# Designing a minibinder for a Desulfonatronospira response regulator

The target is a response regulator receiver protein from Desulfonatronospira.

Target sequence: MNQDAIPNENASVEPDLFPPGSRACFIFTHEKGLTEKLVTIFESQGYYTATADDPGQGVAKLRLNRYDVAVVQHNSSNASMFEEINSWPGNTRRAMNLIVLGGEAPSMHQSQSLVLGANFYLNIDDSDNLEELIMQCLRGYQLYYHPWHKVLEEMND

Starting binder: MKFTIDEEDYIEFLKKLYKLIKKYNDEDKVIPFIPIGNNYMAAEKYEKLGLFILSVKDTETGEYTVEIFDDEEEWYKAIEEVLGD

This is the structural model for those sequences.
Amino acid sequence: MNQDAIPNENASVEPDLFPPGSRACFIFTHEKGLTEKLVTIFESQGYYTATADDPGQGVAKLRLNRYDVAVVQHNSSNASMFEEINSWPGNTRRAMNLIVLGGEAPSMHQSQSLVLGANFYLNIDDSDNLEELIMQCLRGYQLYYHPWHKVLEEMND
Amino acid sequence: MKFTIDEEDYIEFLKKLYKLIKKYNDEDKVIPFIPIGNNYMAAEKYEKLGLFILSVKDTETGEYTVEIFDDEEEWYKAIEEVLGD
Repeated sequence: MNQDAIPNENASVEPDLFPPGSRACFIFTHEKGLTEKLVTIFESQGYYTATADDPGQGVAKLRLNRYDVAVVQHNSSNASMFEEINSWPGNTRRAMNLIVLGGEAPSMHQSQSLVLGANFYLNIDDSDNLEELIMQCLRGYQLYYHPWHKVLEEMND
Repeated sequence: MKFTIDEEDYIEFLKKLYKLIKKYNDEDKVIPFIPIGNNYMAAEKYEKLGLFILSVKDTETGEYTVEIFDDEEEWYKAIEEVLGD
């Protein structure tokens, strides 16, 4: 039906319109309960959150919006989101902290992060510690990339 | 080439690198930051510049150890050594 195509083009962009100076987090998981828990964690930290219903919508949102953090559960069905993120130029990729959730390795697993092109890997079975682990991911990203953010700001790019 | 510098000098290094990236219109690829024990590692590949960079931040000292390669295979080997295999 065509009614959804017209003014909702801008609403499908429903780009995550955030107040100036705010921070945004994109969340995609395969489990509604896990998504709701992550939304609660990030909103408690002052982030605006966005989600996607399927990997295709996720790719579209990642292309259209600038998120400071993305939390993405990995499996074979959503390789397209990782392909999208890993296609980004370095300046774009550095601007987003990518936290991957999976079930194949312990939290903070180095090799899984490297293979997926992510900053952090968290095991979904660590749900009791999820908020603490998320905080570690957020702090680690800031500690490492602060110099790059400073350079980009000073070079007016 | 390998050197260990504080954050202010690292920022100056990054400014010089950024100017080169822009001058050559290089679209770098990043092996994004990951934690390695008490440290953090990231690696960058600048194909047009022919440079490959491995950076490790020491969280206790705040210093960055930067290693620059002109050979992609030596860069991958260095990354594997930091990862422990």

All structures here, and all verdicts on whether binding rose, fell or held steady, were computed rather than measured.

## Around the target's Arg94 and Tyr144

The first mutant changed the binder's isoleucine 36 to glutamine, glutamate 44 to lysine and tyrosine 46 to glutamine. Relative to the starting design, our template, it was predicted to be a poorer binder. Residue 36 moved from the target's Gln110 to its Met108, and Gln46 made no lasting contact. Lys44 put a positive charge near the target's Arg94, a plausible source of repulsion.

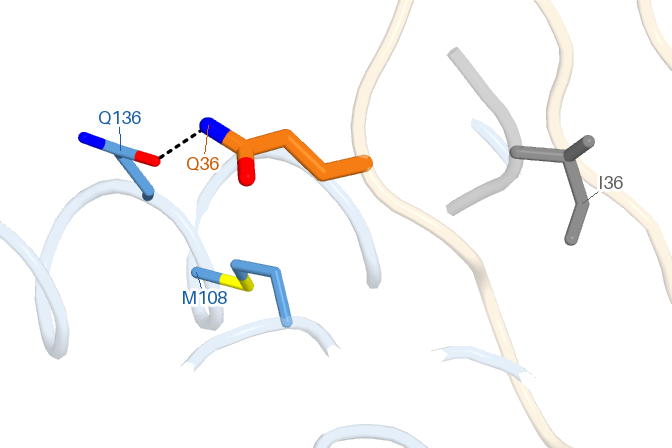
Isoleucine 36 to glutamine, with the old binder overlaid on the new pose, the old side chain gray, the new one orange and the target's Met108 and Gln136 blue. Each close-up shows one of several predicted models, with close polar atoms joined by dashes; the description keeps to bonds found in a majority of the models.

The mutant with lysine 19 to leucine, valine 30 to lysine and lysine 57 to tryptophan was a weaker predicted binder than the template. Leu19 still lay against the target's Met155. Lys30, however, left the target's Gly90 for its like-charged Arg94, while Trp57 covered the target's Leu143 and Tyr144 but lost lysine's hydrogen bond to the Leu143 backbone. Either could have hurt.

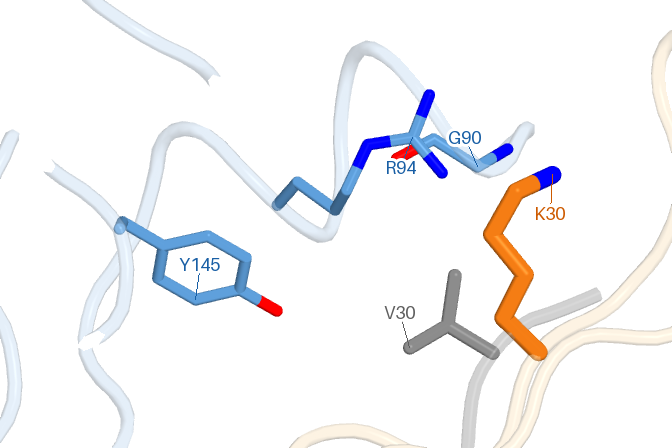
Valine 30 to lysine, with the target's Gly90, Arg94 and Tyr145.

For tyrosine 10 to threonine, serine 55 to leucine and lysine 57 to phenylalanine, the calculation gave weaker binding. Thr10 stayed on the target's Pro147, and Leu55 gained packing and a backbone hydrogen bond with the target's Tyr144. But a ring at 57 again gave up the bond to the target's Leu143, suggesting that lysine's polar tip was useful.

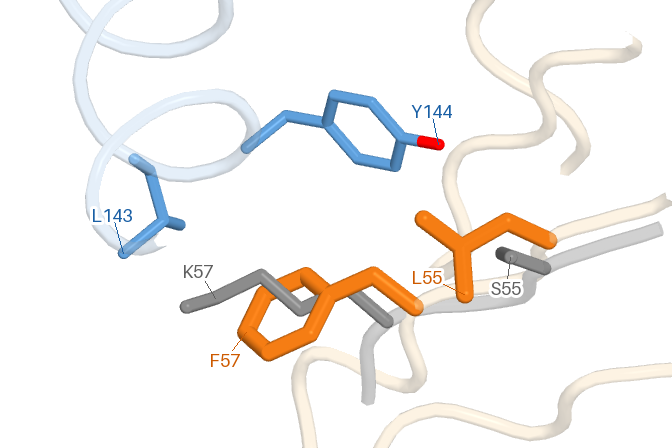
Lysine 57 to phenylalanine and serine 55 to leucine, with the target's Leu143 and Tyr144.

## The binder's first helix and the loop at Pro32

Changing glutamate 7 to glutamine and isoleucine 31 to lysine was probably neutral, according to the prediction. Gln7 rested on the target's Pro147 just as glutamate had, so that contact apparently needed no charge. Lys31 only grazed the target's Leu114, where isoleucine had packed. The template stayed.

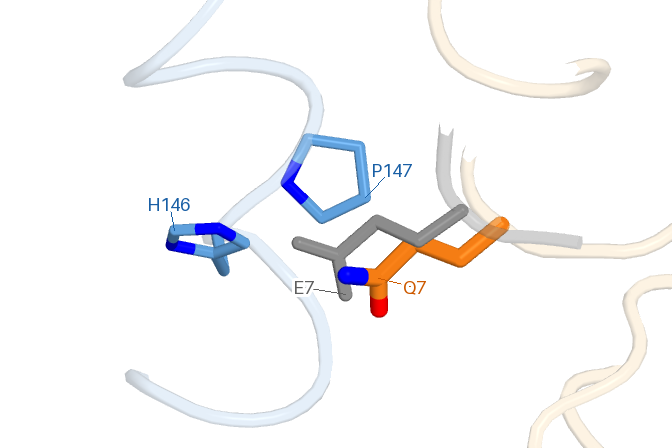
Glutamate 7 to glutamine, with the target's His146 and Pro147.

Leucine 14 to methionine, lysine 15 to proline and alanine 42 to leucine together were expected to make binding far weaker. The complex could not be modelled reliably, so the new contacts are unknown. In the template, Leu14 had sat among the target's Pro147, Trp148 and Val151, Lys15 had formed a salt bridge with its Glu154, and Ala42 had touched its Tyr144. Proline may have disrupted the binder's helix, or leucine crowded the alanine's space.

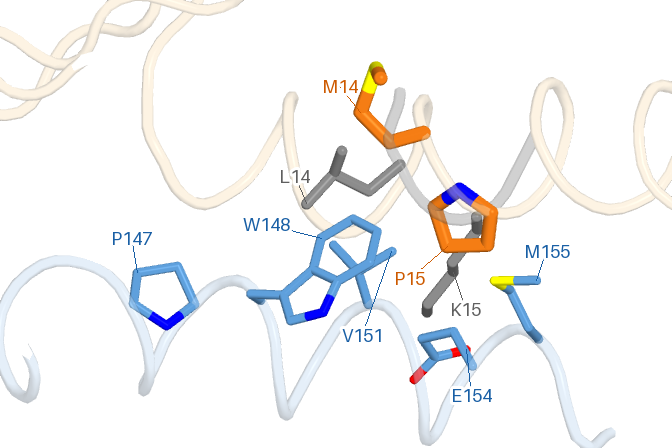
Lysine 15 to proline and leucine 14 to methionine, with the target's Pro147, Trp148, Val151 and Glu154.

With lysine 15 to tryptophan, lysine 22 to histidine and proline 32 to tyrosine, the binder was modelled to bind about as well as before, and the template was retained. Trp15 replaced the salt bridge to the target's Glu154 with a hydrogen bond and spread across its Val151 and Met155, perhaps a fair trade. Tyr32 left the target's Arg93, Gly117 and Ala118 for its Leu114. Residue 22 stayed off the interface.

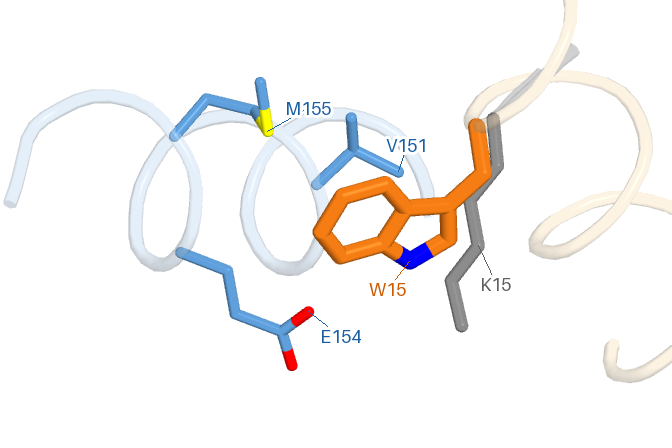
Lysine 15 to tryptophan, with the target's Val151, Glu154 and Met155.

Leucine 14 to phenylalanine with proline 32 to glutamate made a much poorer predicted binder than the template. Of leucine's partners on the target, Phe14 kept only Trp148. Glu32 merely brushed the target's Leu114, and the backbone of neighboring Phe33 lost its hydrogen bonds to the target's Asn119 and Tyr145. Since tyrosine had been tolerated at 32, losing proline alone seems an unlikely explanation.

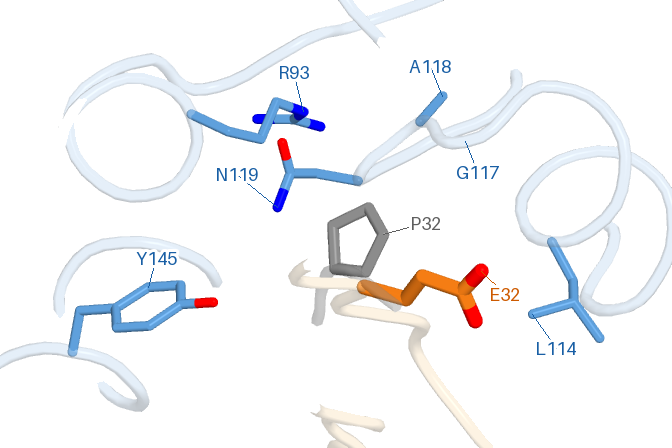
Proline 32 to glutamate, with the target's Arg93, Leu114, Asn119 and Tyr145.

The mutant carrying glutamate 7 to alanine, tyrosine 18 to phenylalanine and isoleucine 34 to valine was predicted to bind no differently from the template, and was not adopted. Phe18 kept the target's Val151, Leu152 and Met155 and added Trp148, suggesting that the ring mattered more than the hydroxyl. This may have offset Ala7 letting go of the target's Pro147 and Val34 loosening against its Ser113 and Asn119.

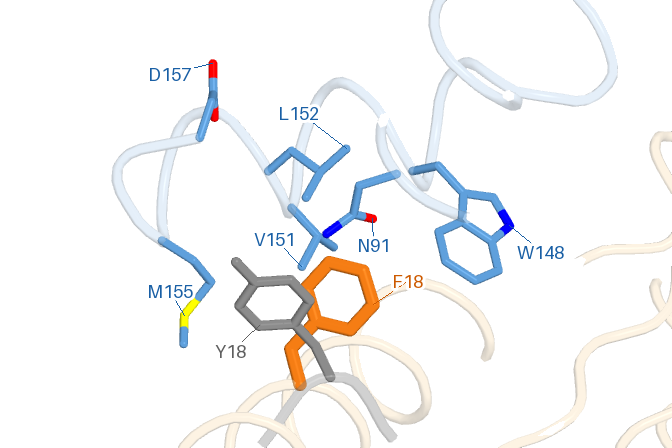
Tyrosine 18 to phenylalanine, with the target's Trp148, Val151, Leu152 and Met155.

## The target's Gly90, Arg94 and Phe120

For valine 30 to isoleucine and leucine 83 to valine, the computed result was tighter binding, and this mutant became the template. The slightly longer Ile30 kept the target's Gly90 and also reached Arg93 and Arg94, whose long stems can accommodate a nonpolar neighbor. Val83 settled against the target's Leu114, which leucine had only skimmed, and the backbones of Val83 and Gly37 gained hydrogen bonds to the target's Gln110. Either site could account for the gain.

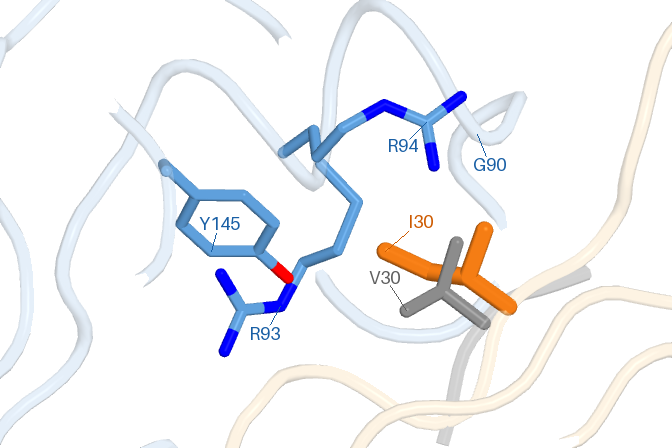
Valine 30 to isoleucine, with the target's Gly90, Arg93 and Arg94.

Lysine 29 to proline, isoleucine 30 to serine and tyrosine 40 to phenylalanine probably made a worse binder, by the prediction. Phe40 preserved tyrosine's contacts with the target's Gly140, Leu143 and Tyr144, so the likelier trouble lay elsewhere. Pro29 lost lysine's hydrogen bond to the target's Ser87 backbone, little Ser30 hardly reached its Gly90 and Arg94, and the binder's Asp28 lost its salt bridge to Arg94.

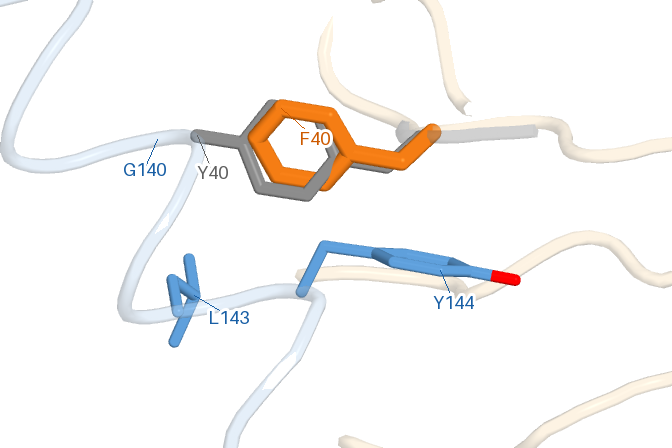
Tyrosine 40 to phenylalanine, with the target's Gly140, Leu143 and Tyr144.

Glutamate 7 to arginine, proline 35 to alanine and glutamate 44 to arginine were together expected to weaken binding. Arg7 traded the target's Pro147 for a hydrogen bond to its His146, and Ala35 still touched its Phe120. Arg44 gained packing on the target's Trp148 but, like the earlier lysine, brought positive charge close to its Arg94, making repulsion a recurring suspect.

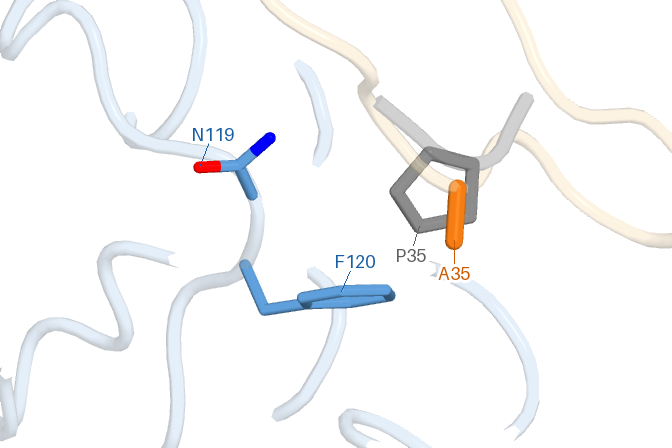
Proline 35 to alanine, with the target's Asn119 and Phe120.

## The target's Tyr144, Tyr145 and Trp148

With phenylalanine 33 to glutamate, isoleucine 36 to valine and serine 55 to threonine, the binder ended up with better predicted binding and became the new template. Glu33 shed the ring's contacts with the target's Gly140 and Tyr141 but kept its backbone hydrogen bonds to Asn119 and Tyr145. Val36 stayed on the target's Gln110, and Thr55 packed against its Tyr144, which serine had scarcely met. Contacts were both lost and gained, and they do not clearly explain the improvement.

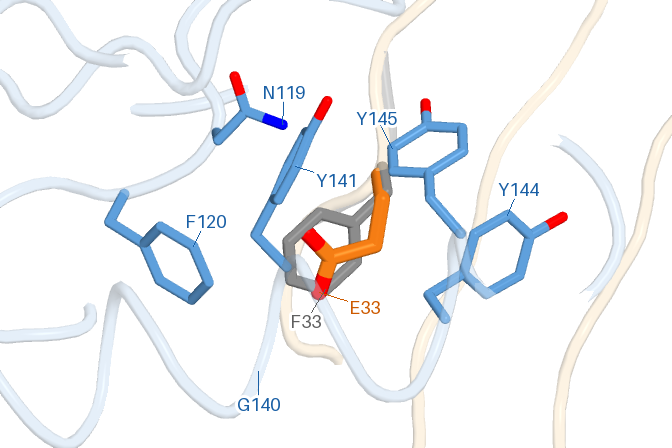
Phenylalanine 33 to glutamate, with the target's Asn119, Phe120, Tyr141, Tyr144 and Tyr145.

Relative to this template, isoleucine 31 to asparagine with alanine 42 to isoleucine made a far poorer predicted binder. Asn31 still touched the target's Leu114, but Ile42, despite its size, had less contact with the target's Tyr144 than alanine had. The backbone of the binder's Glu33 also lost its bond to the target's Asn119. Both mutants that enlarged residue 42 had fared very badly, hinting at limited room, though neither changed it alone.

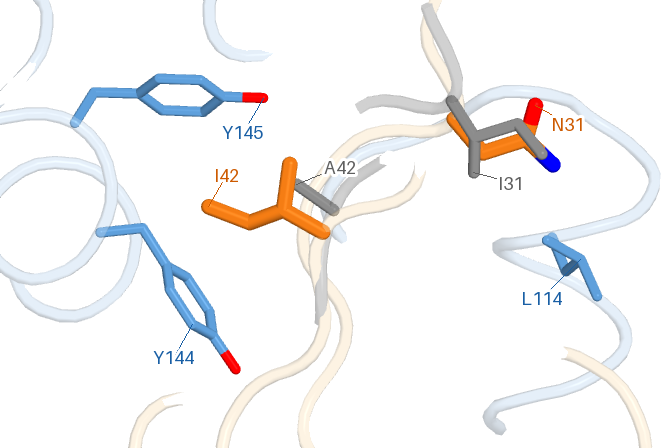
Alanine 42 to isoleucine and isoleucine 31 to asparagine, with the target's Leu114, Tyr144 and Tyr145.

The mutant with isoleucine 21 to methionine, tyrosine 64 to tryptophan and glutamate 80 to leucine was a stronger predicted binder and took over as the template. Flexible Met21 reached the target's Trp148, where isoleucine had made no stable contact. The broader Trp64 spanned the target's Tyr144 and Pro147, whereas the template's tyrosine had touched only Tyr144. Leu80 lightly met the target's Leu114. Together, they probably helped by covering more nonpolar surface.

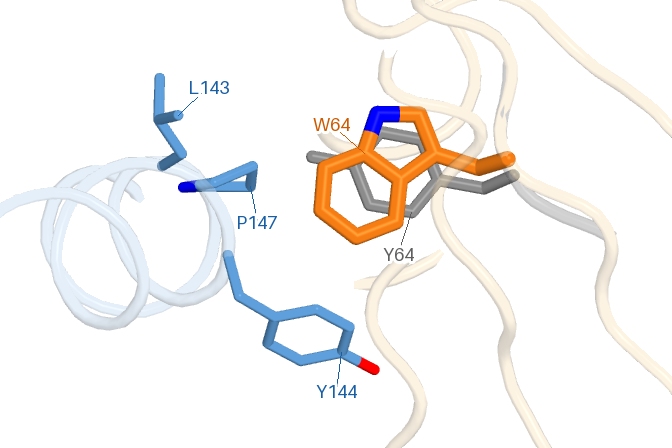
Tyrosine 64 to tryptophan, with the target's Leu143, Tyr144 and Pro147.

For glutamate 33 to methionine and proline 35 to alanine, computed binding was essentially unaltered, so neither change was kept. Met33 held the same backbone hydrogen bonds and added packing on the target's Asn119 and Tyr141, while Ala35 slackened against its Phe120. The effects may have cancelled, or neither side chain mattered much.

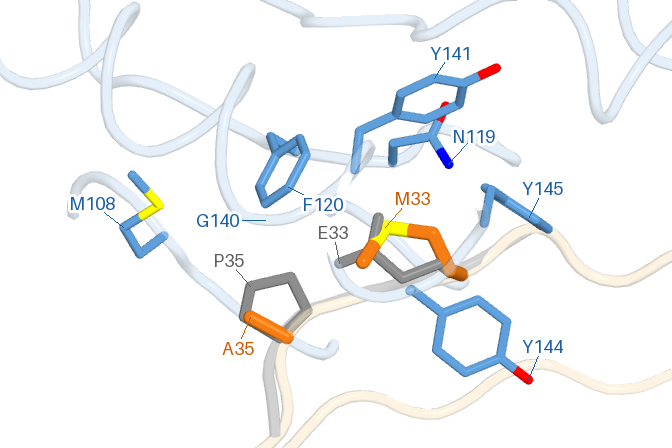
Glutamate 33 to methionine and proline 35 to alanine, with the target's Asn119, Phe120, Tyr141 and Tyr145.

## What this target wants

The best design was the template that introduced Met21, Trp64 and Leu80, and it also carried Ile30, Glu33, Val36, Thr55 and Val83. It was predicted to bind far better than the starting design, with a confidently modelled interface.

Final binder: MKFTIDEEDYIEFLKKLYKLMKKYNDEDKIIPEIPVGNNYMAAEKYEKLGLFILTVKDTETGEWTVEIFDDEEEWYKAILEVVGD

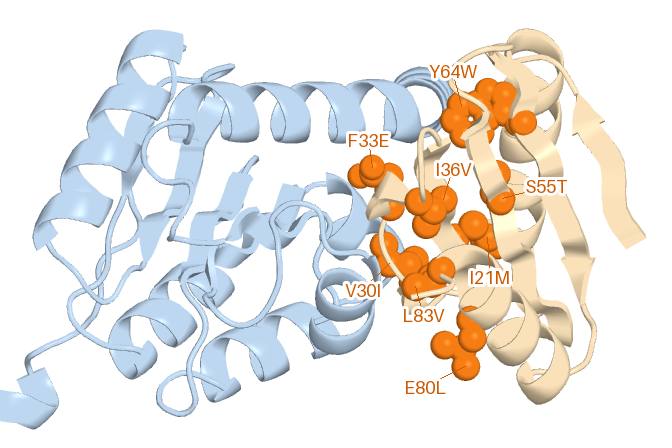
The final complex, with the target pale blue, the binder pale orange and side chains that differ from the start as orange spheres.

The predictions favored nonpolar cover for the target's surface from Tyr144 to Met155: on the binder, leucine at 14, an aromatic ring at 18, methionine at 21 and tryptophan at 64. Around the target's Tyr144, they favored a small alanine at binder position 42, threonine at 55 and lysine at 57.

Near the target's Gly90 and Arg94, the preferred arrangement was a branched nonpolar side chain at binder position 30, with Asp28 supplying a salt bridge. Valines at 36 and 83 suited the target's Gln110. Binder position 33 accepted phenylalanine, glutamate or methionine, each with its backbone bonded to the target's Asn119 and Tyr145, so backbone placement seemed to matter most there.

The predictions argued against positive charge at binder positions 30 and 44, serine at 30, bulk at 42, rings at 57, proline in the first helix and replacing Leu14. Because every mutant combined changes, each of these preferences remains an inference.